# Nanobody design against a Shouchella DUF1259 domain-containing protein

Target, a DUF1259 domain-containing protein from Shouchella: MATFYSVCEQAGLVFGQKSKRKNGVCSIEIPRNLHATIQGRPTKASLHIEVTFEALDQNGMALNLAELVLLQEEVPVVVRGLAEQGVIVSAIHNHWLFTDPVLMYVHAQSVEAPVSFSQKINNALRYIAI

Starting nanobody, numbered sequentially along the chain: QVQLQESGGGLVQAGGSLRLSCAASGRSLSDYVVAWFRQTPGKEREFVAAILAKGGKKLYADSVKGRLTISRGNAKNTVSLQMNVLKPDDTAVYYCAALQFTRDTNTEYWGQGTQVTVSS

Computed backbone of the complex, before any changes:
């Protein structure tokens, strides 16, 4: 039987990233290799993709959430990649105004095994350079 | 199709060192994320360290950072875990895993484990 800790670490390894655990939530940050400004100021804090899960049950199912920071031109191909794998896309919007380049945020969700969800996110990201 | 065998475990006094080795047959480990996990009785496996397939990036659990070093021996198709300044809390069965995450599949192979015992 997989524990929250071991599942969290394996989900991070899908992306080649360490995971963080806090208050029953597993969090994985995937940095993007982008240069961007908000109101003319460089930003690094706005340029990570985040994958989380919580409420891992005894059957290995969890609530999975993802927030993907994307360039505007990347949105269609990534959203298609998520949808063709059955991942629910819940929102597509900007977070910030006056950005260069335009930054969009795609939100996705599922109830499934966390490693499975992480693989689906990673599969969609293979269509772009991160 | 990949078989993994750990070696190098044993009994060591606190402050000592051990070098664990994970040898593979079948396929090259260079195409896999290779990770070490450890397990104490009554608990689930705990992540220790990993070396990524591409670029060779290394990841370490916070509890072992600075004391353990993971490395590849590609000519021998092995991955090693150098363990220094060992503490009684490091006592566990250590498992090697080869992991591959492709578009359609999740592949994982596990060794049988090697016991590390650190006495005070």
């Amino acid at each position: 039987m997989a524990t929250f800790y071991s599942v969290c670490e394996q989900a991070g390894l899908v992306f080649g990233q360490k995971s963080k655990r806090k208050n029953g939530v597993c969090s994985i940050e995937i940095p993007r290799n982008l240069h961007a400004t908000i109101q003319g100021r460089p930003t690094k804090a706005s340029l990570h993709i985040e994958v989380t899960f919580e409420a891992l049950d005894q059957n290995g199912m969890a609530l999975n959430l993802a927030e993907l920071v994307l360039l505007q031109e990347e949105v269609p191909v990534v959203v298609r990649g998520l949808a063709e794998q059955g991942v629910i896309v819940s929102a597509i919007h900007n977070h910030w105004l006056f950005t260069d380049p335009v930054l969009m945020y795609v939100h996705a969700q599922s109830v499934e095994a966390p490693v499975s969800f992480s693989q689906k996110i990673n599969n969609a990201l293979r269509y772009i350079a991160i | 199709q990949v078989q993994l065998q750990e070696s190098g475990g044993g009994l060591v006094q606190a402050g000592g060192s051990l070098r664990l080795s994970c040898a593979a047959s079948g396929r090259s480990l260079s195409d896999y994320v290779v990770a070490w996990f450890r397990q104490t009785p009554g608990k689930e496996r705990e992540f220790v360290a990993a070396i990524l397939a591409k670029g060779g990036k290394k990841l370490y659990a916070d509890s072992v950072k600075g004391r353990l070093t993971i490395s590849r021996g590609n000519a021998k198709n092995t991955v090693s875990l150098q363990m220094n300044v060992l503490k009684p809390d490091d006592t566990a069965v250590y498992y090697c895993a080869a992991l591959q995450f492709t578009r359609d599949t999740n592949t994982e192979y596990w060794g049988q484990g090697t016991q590390v015992t650190v006495s005070s």

All structures and binding outcomes here are predictions, and none comes from an experiment.

## 1. N106H

With N106H in CDR3, the nanobody is predicted to bind much more tightly than the starting sequence, and this becomes the working design. Asn106 rests against target Gln119, whereas His106 hydrogen-bonds to target Gln10 and lies against Val115. The imidazole ring probably suits this spot because it offers both a polar edge and a flat face. Binder Leu99 also comes into contact with Gln10, while binder Arg103 ends up near the similarly charged target Arg126.

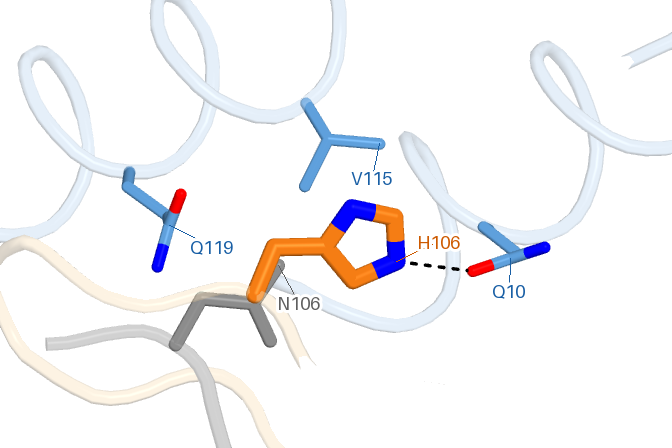
N106H, with the old side chain in gray, the new one in orange and target Gln10, Val115 and Gln119 in blue. In every panel, a dashed line is a polar contact in that particular model; the text counts only contacts that most of the models share.

## 2. T105I/E108N

The CDR3 pair T105I/E108N ranks far lower than the working design. Beforehand, the backbone of Thr105 hydrogen-bonds to target Gln119, and Glu108 hydrogen-bonds to target Gln10. The variant cannot be placed reliably on the target, so the fate of those bonds is unknown.

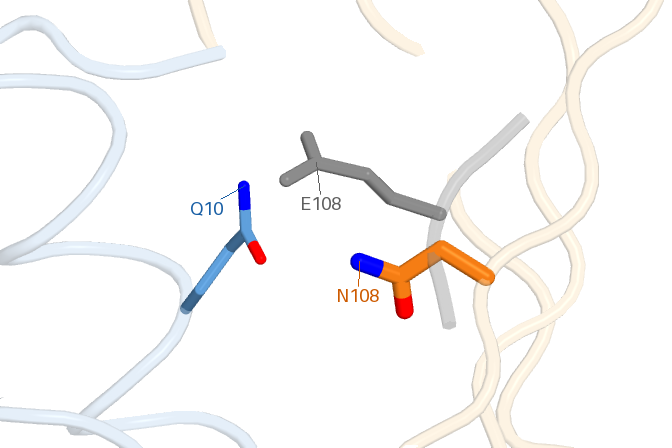
E108N with target Gln10.

## 3. L99F/T107L

Predicted affinity increases with L99F/T107L in CDR3, and both changes are carried forward. Leu99 touches target Gln10, and the larger Phe99 keeps that contact while reaching Leu13. Position 107 has no lasting contact as either threonine or leucine. Extra hydrophobic packing against the target helix is a plausible cause, although neither change is tested alone.

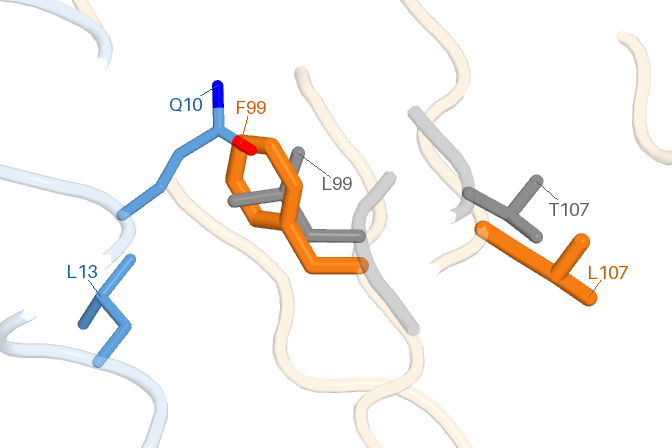
L99F/T107L with target Gln10 and Leu13.

## 4. A35G/L59F

Combining a CDR1 and a framework change, A35G/L59F makes the modelled interaction much weaker and is dropped. Gly35 gives up the faint contact of Ala35 with target Leu13. Phe59 spreads over target Gly16, Gln17 and Lys18, where Leu59 meets only Gln17.

Binder Ala50 gains a contact with Leu13, but the framework loses the packing of Phe37 against target Glu9, the hydrogen bond from Glu44 to the backbone of target Tyr5, and the bond from the Tyr60 backbone to Lys18. The bulkier ring or the more flexible glycine may shift how the framework sits.

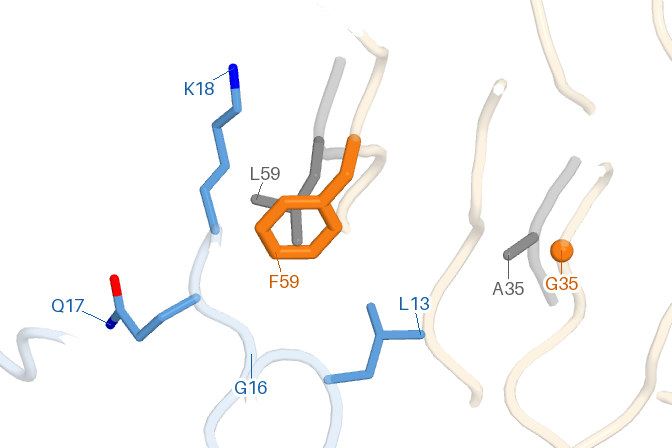
A35G/L59F with target Leu13, Gly16, Gln17 and Lys18.

## 5. F101Y/T102D

F101Y/T102D, in CDR3, underperforms by a wide margin in silico. Phe101 sits among target Gln10, Leu13, Val14 and Val115. Tyr101 keeps the hydrophobic partners, trades Gln10 for Gln119 and forms a backbone hydrogen bond to target Arg126. Asp102 makes a salt bridge with Arg126 in place of the backbone bond from Thr102 to Gln119.

Meanwhile, binder His106 and Glu108 lose their hydrogen bonds to Gln10, and binder Glu44 shifts its packing from target Tyr5 to Thr3. The new bonds apparently do not compensate for letting go of Gln10.

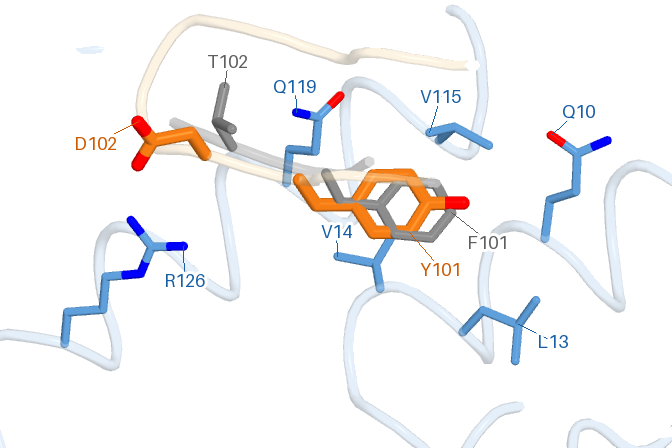
F101Y/T102D with target Gln10, Leu13, Val14, Val115, Gln119 and Arg126.

## 6. H106Y/E108D

Predicted affinity decreases sharply with H106Y/E108D. Tyr106 preserves the histidine's hydrogen bond to target Gln10 and its contact with Val115. Asp108, a methylene shorter than glutamate, no longer bonds to Gln10. Binder Phe101 also loses touch with Gln10, while binder Glu44 picks up target Thr3. Both the shorter acid and the larger ring may contribute.

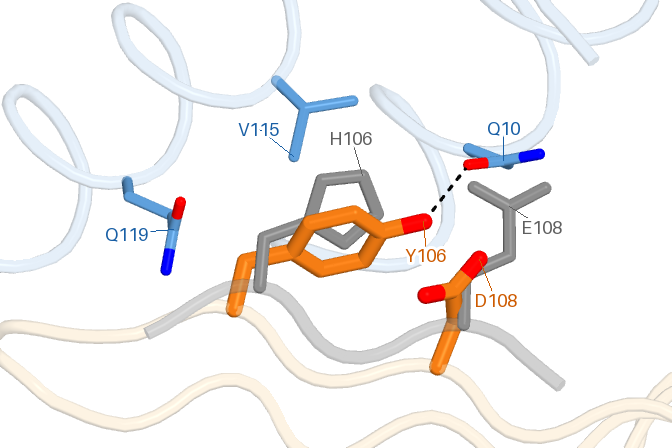
H106Y/E108D with target Gln10, Val115 and Gln119.

## 7. F99M/F101Y

The F99M/F101Y design is predicted to bind much more weakly. Met99 retains target Leu13 but not Gln10. Tyr101 again exchanges Gln10 for Gln119 and bonds to target Arg126 through its backbone, and binder His106 and Glu108 again release Gln10. Binder Arg103 is no longer close to Arg126, which does not rescue the design. The resemblance to design 5 suggests that the added hydroxyl displaces CDR3, though F101Y is never tested alone.

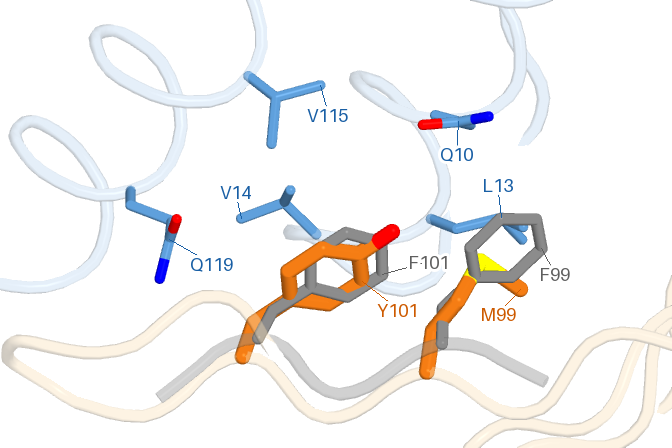
F99M/F101Y with target Gln10, Leu13, Val14, Val115 and Gln119.

## 8. K57Q/F99N

K57Q/F99N, spanning CDR2 and CDR3, ranks far below the working design. There, Lys57 hydrogen-bonds to the backbone of target Gly16, and Phe99 covers target Gln10 and Leu13. The variant yields no trustworthy complex. A small, polar asparagine would be expected to cover Leu13 poorly, but its effect cannot be separated from losing the lysine.

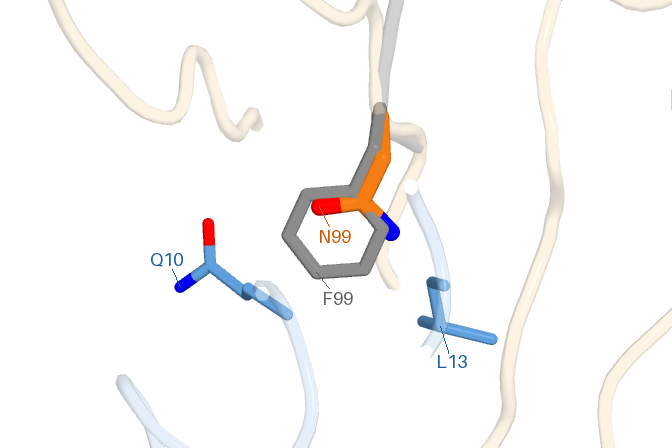
F99N laid onto the earlier design's pose, with target Gln10 and Leu13.

## 9. L52R/F99H

The modelled interaction gets much weaker with L52R/F99H. Leu52 in CDR2 normally lies against target Gly16, and Phe99 against target Gln10 and Leu13. Replacing these nonpolar side chains with a charged and a polar one may make burial more costly. The variant's placement is too uncertain to show new contacts.

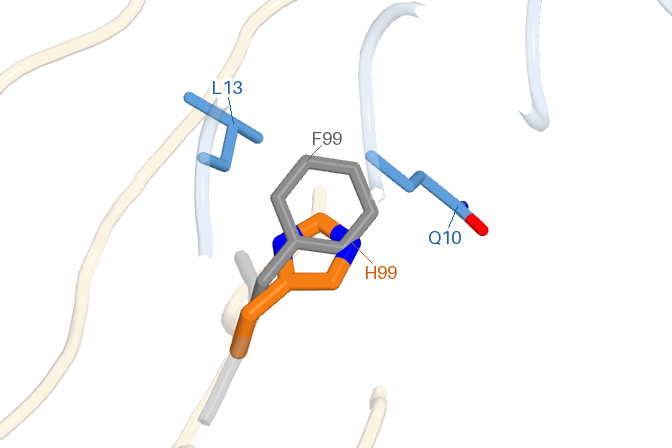
F99H with target Gln10 and Leu13.

## 10. K57L/E108S

In silico, K57L/E108S greatly underperforms the working design. No dependable binding geometry emerges, so any explanation rests on the old contacts. A leucine side chain cannot donate the hydrogen bond that Lys57 gives to target Gly16, and serine is probably too short to reach target Gln10 as Glu108 does.

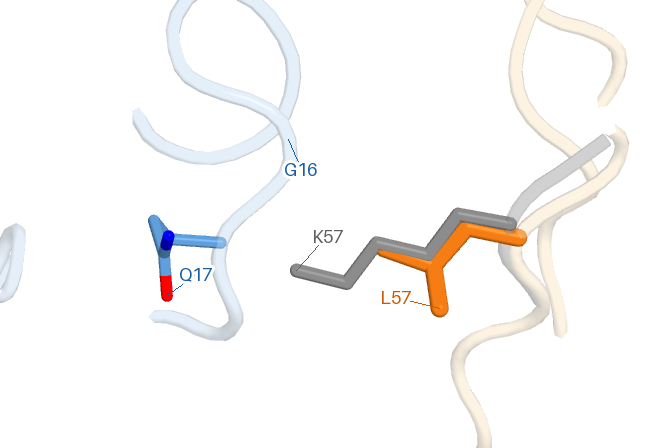
K57L with target Gly16 and Gln17.

## 11. F101S

The single change F101S causes a large decrease in predicted affinity. Where the phenyl ring nestles among target Gln10, Leu13, Val14 and Val115, serine only grazes Val14, Val115 and Gln119. This design isolates the importance of Phe101, most likely for filling a hydrophobic patch between target helices.

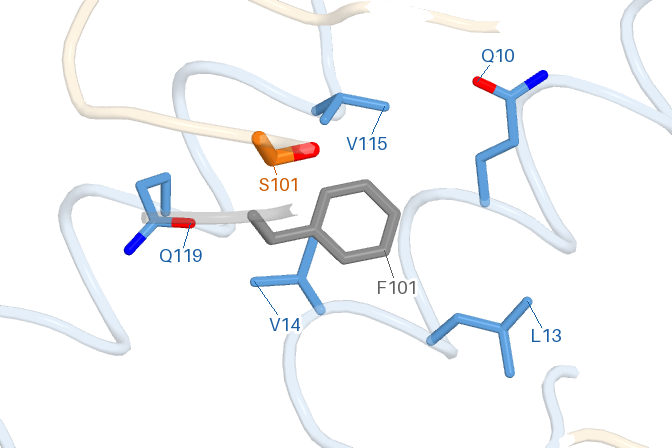
F101S with target Gln10, Leu13, Val14, Val115 and Gln119.

## 12. L59K/F99Y

With L59K/F99Y, the nanobody is predicted to bind far more weakly. The changes put a charge where Leu59 meets target Gln17 and a hydroxyl on the ring that meets target Gln10 and Leu13. Repulsion from target Lys18 or a poorly accommodated hydroxyl could be responsible, but there is no reliable complex to check either idea against.

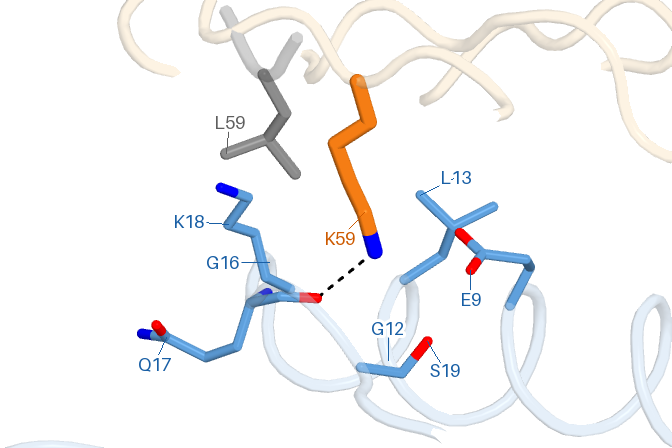
L59K with target residues including Glu9, Leu13, Gln17 and Lys18.

## 13. H106S/E108D

H106S/E108D ranks lower than the working design and is not kept. Ser106 lacks the histidine's bond to target Gln10 and only brushes Val115 and Gln119. Binder Asp108 and Phe101 both lose Gln10, as in design 6. The setback is smaller than in that design, even though Tyr106 keeps interactions that Ser106 loses, so the contacts do not explain the difference.

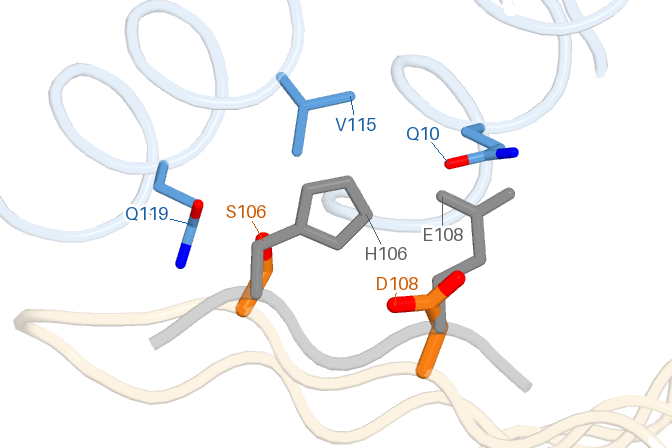
H106S/E108D with target Gln10, Val115 and Gln119.

## 14. F101V/R103D

The CDR3 changes F101V/R103D leave the modelled interaction much weaker. Valine offers less surface than Phe101 for target Leu13, Val14 and Val115. Arg103 leans on target Asn123 and bonds to it through the backbone. Aspartate might be expected to suit the nearby target Arg126 better, but no net benefit appears in this pairing, and the variant has no well-defined position on the target.

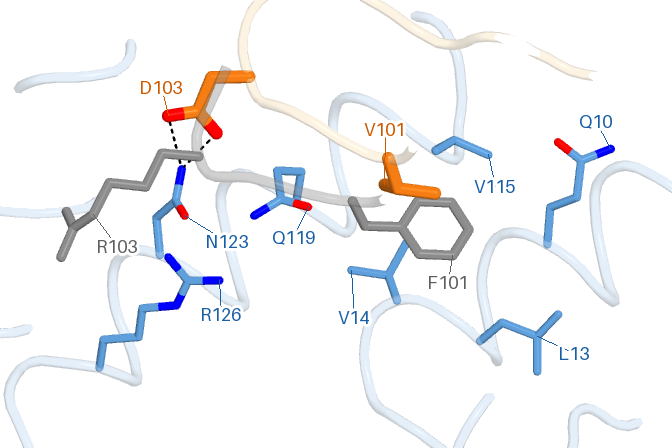
F101V/R103D with target residues including Leu13, Val14, Val115, Asn123 and Arg126.

## 15. G55N/Q100L

G55N/Q100L, in CDR2 and CDR3, outperforms the working design in silico, and both changes are kept. Neither position makes a lasting target contact before or after, so direct contacts do not account for the gain. An effect on loop shape is possible, since Leu100 lies between binder Phe99 and Phe101, but neither change can be credited alone.

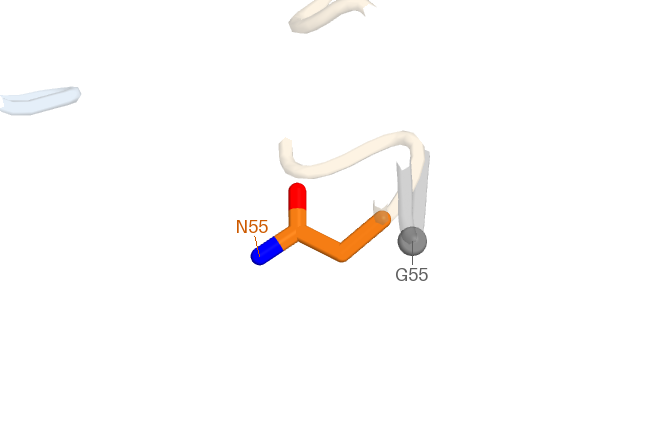
G55N, with no target residue close enough to be drawn.

## Final design

Design 15 is the best overall. It carries G55N/L99F/Q100L/N106H/T107L, ranks far higher than the starting nanobody and has a confidently predicted interface.

Final sequence: QVQLQESGGGLVQAGGSLRLSCAASGRSLSDYVVAWFRQTPGKEREFVAAILAKNGKKLYADSVKGRLTISRGNAKNTVSLQMNVLKPDDTAVYYCAAFLFTRDTHLEYWGQGTQVTVSS

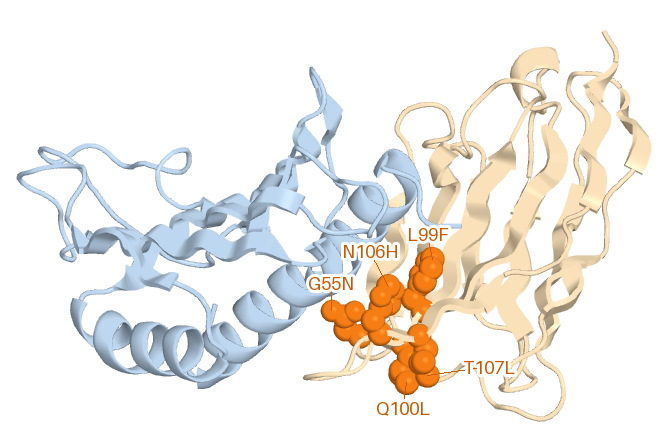
The final complex, with the target in pale blue, the binder in pale orange and side chains that differ from the start as orange spheres.

## What this target wants from a binder

The predictions favor a CDR3 that covers target Leu13, Val14 and Val115 while holding Gln10. In the binder, that means phenyl rings at 99 and 101, a hydrogen-bonding histidine at 106 and the reach of glutamate at 108. Single changes support Phe101 and His106, while the other preferences come from paired changes.

Around this core, binder Thr102, Arg103 and Thr105 make backbone bonds to target Gln119 and Asn123. Nonpolar Leu52 and Leu59 and the hydrogen-bond donor Lys57 meet the target loop from Gly16 to Lys18. In the framework, Tyr60 and the acidic Asp62 hold target Lys18, and aromatic Phe37 and Phe47 lie against target Glu9.

The predictions disfavor designs that shrink or add polarity to binder positions 99 and 101, shorten Glu108, or replace Leu52, Lys57 or Leu59. They also disfavor gaining bonds to target Arg126 at the expense of those to Gln10.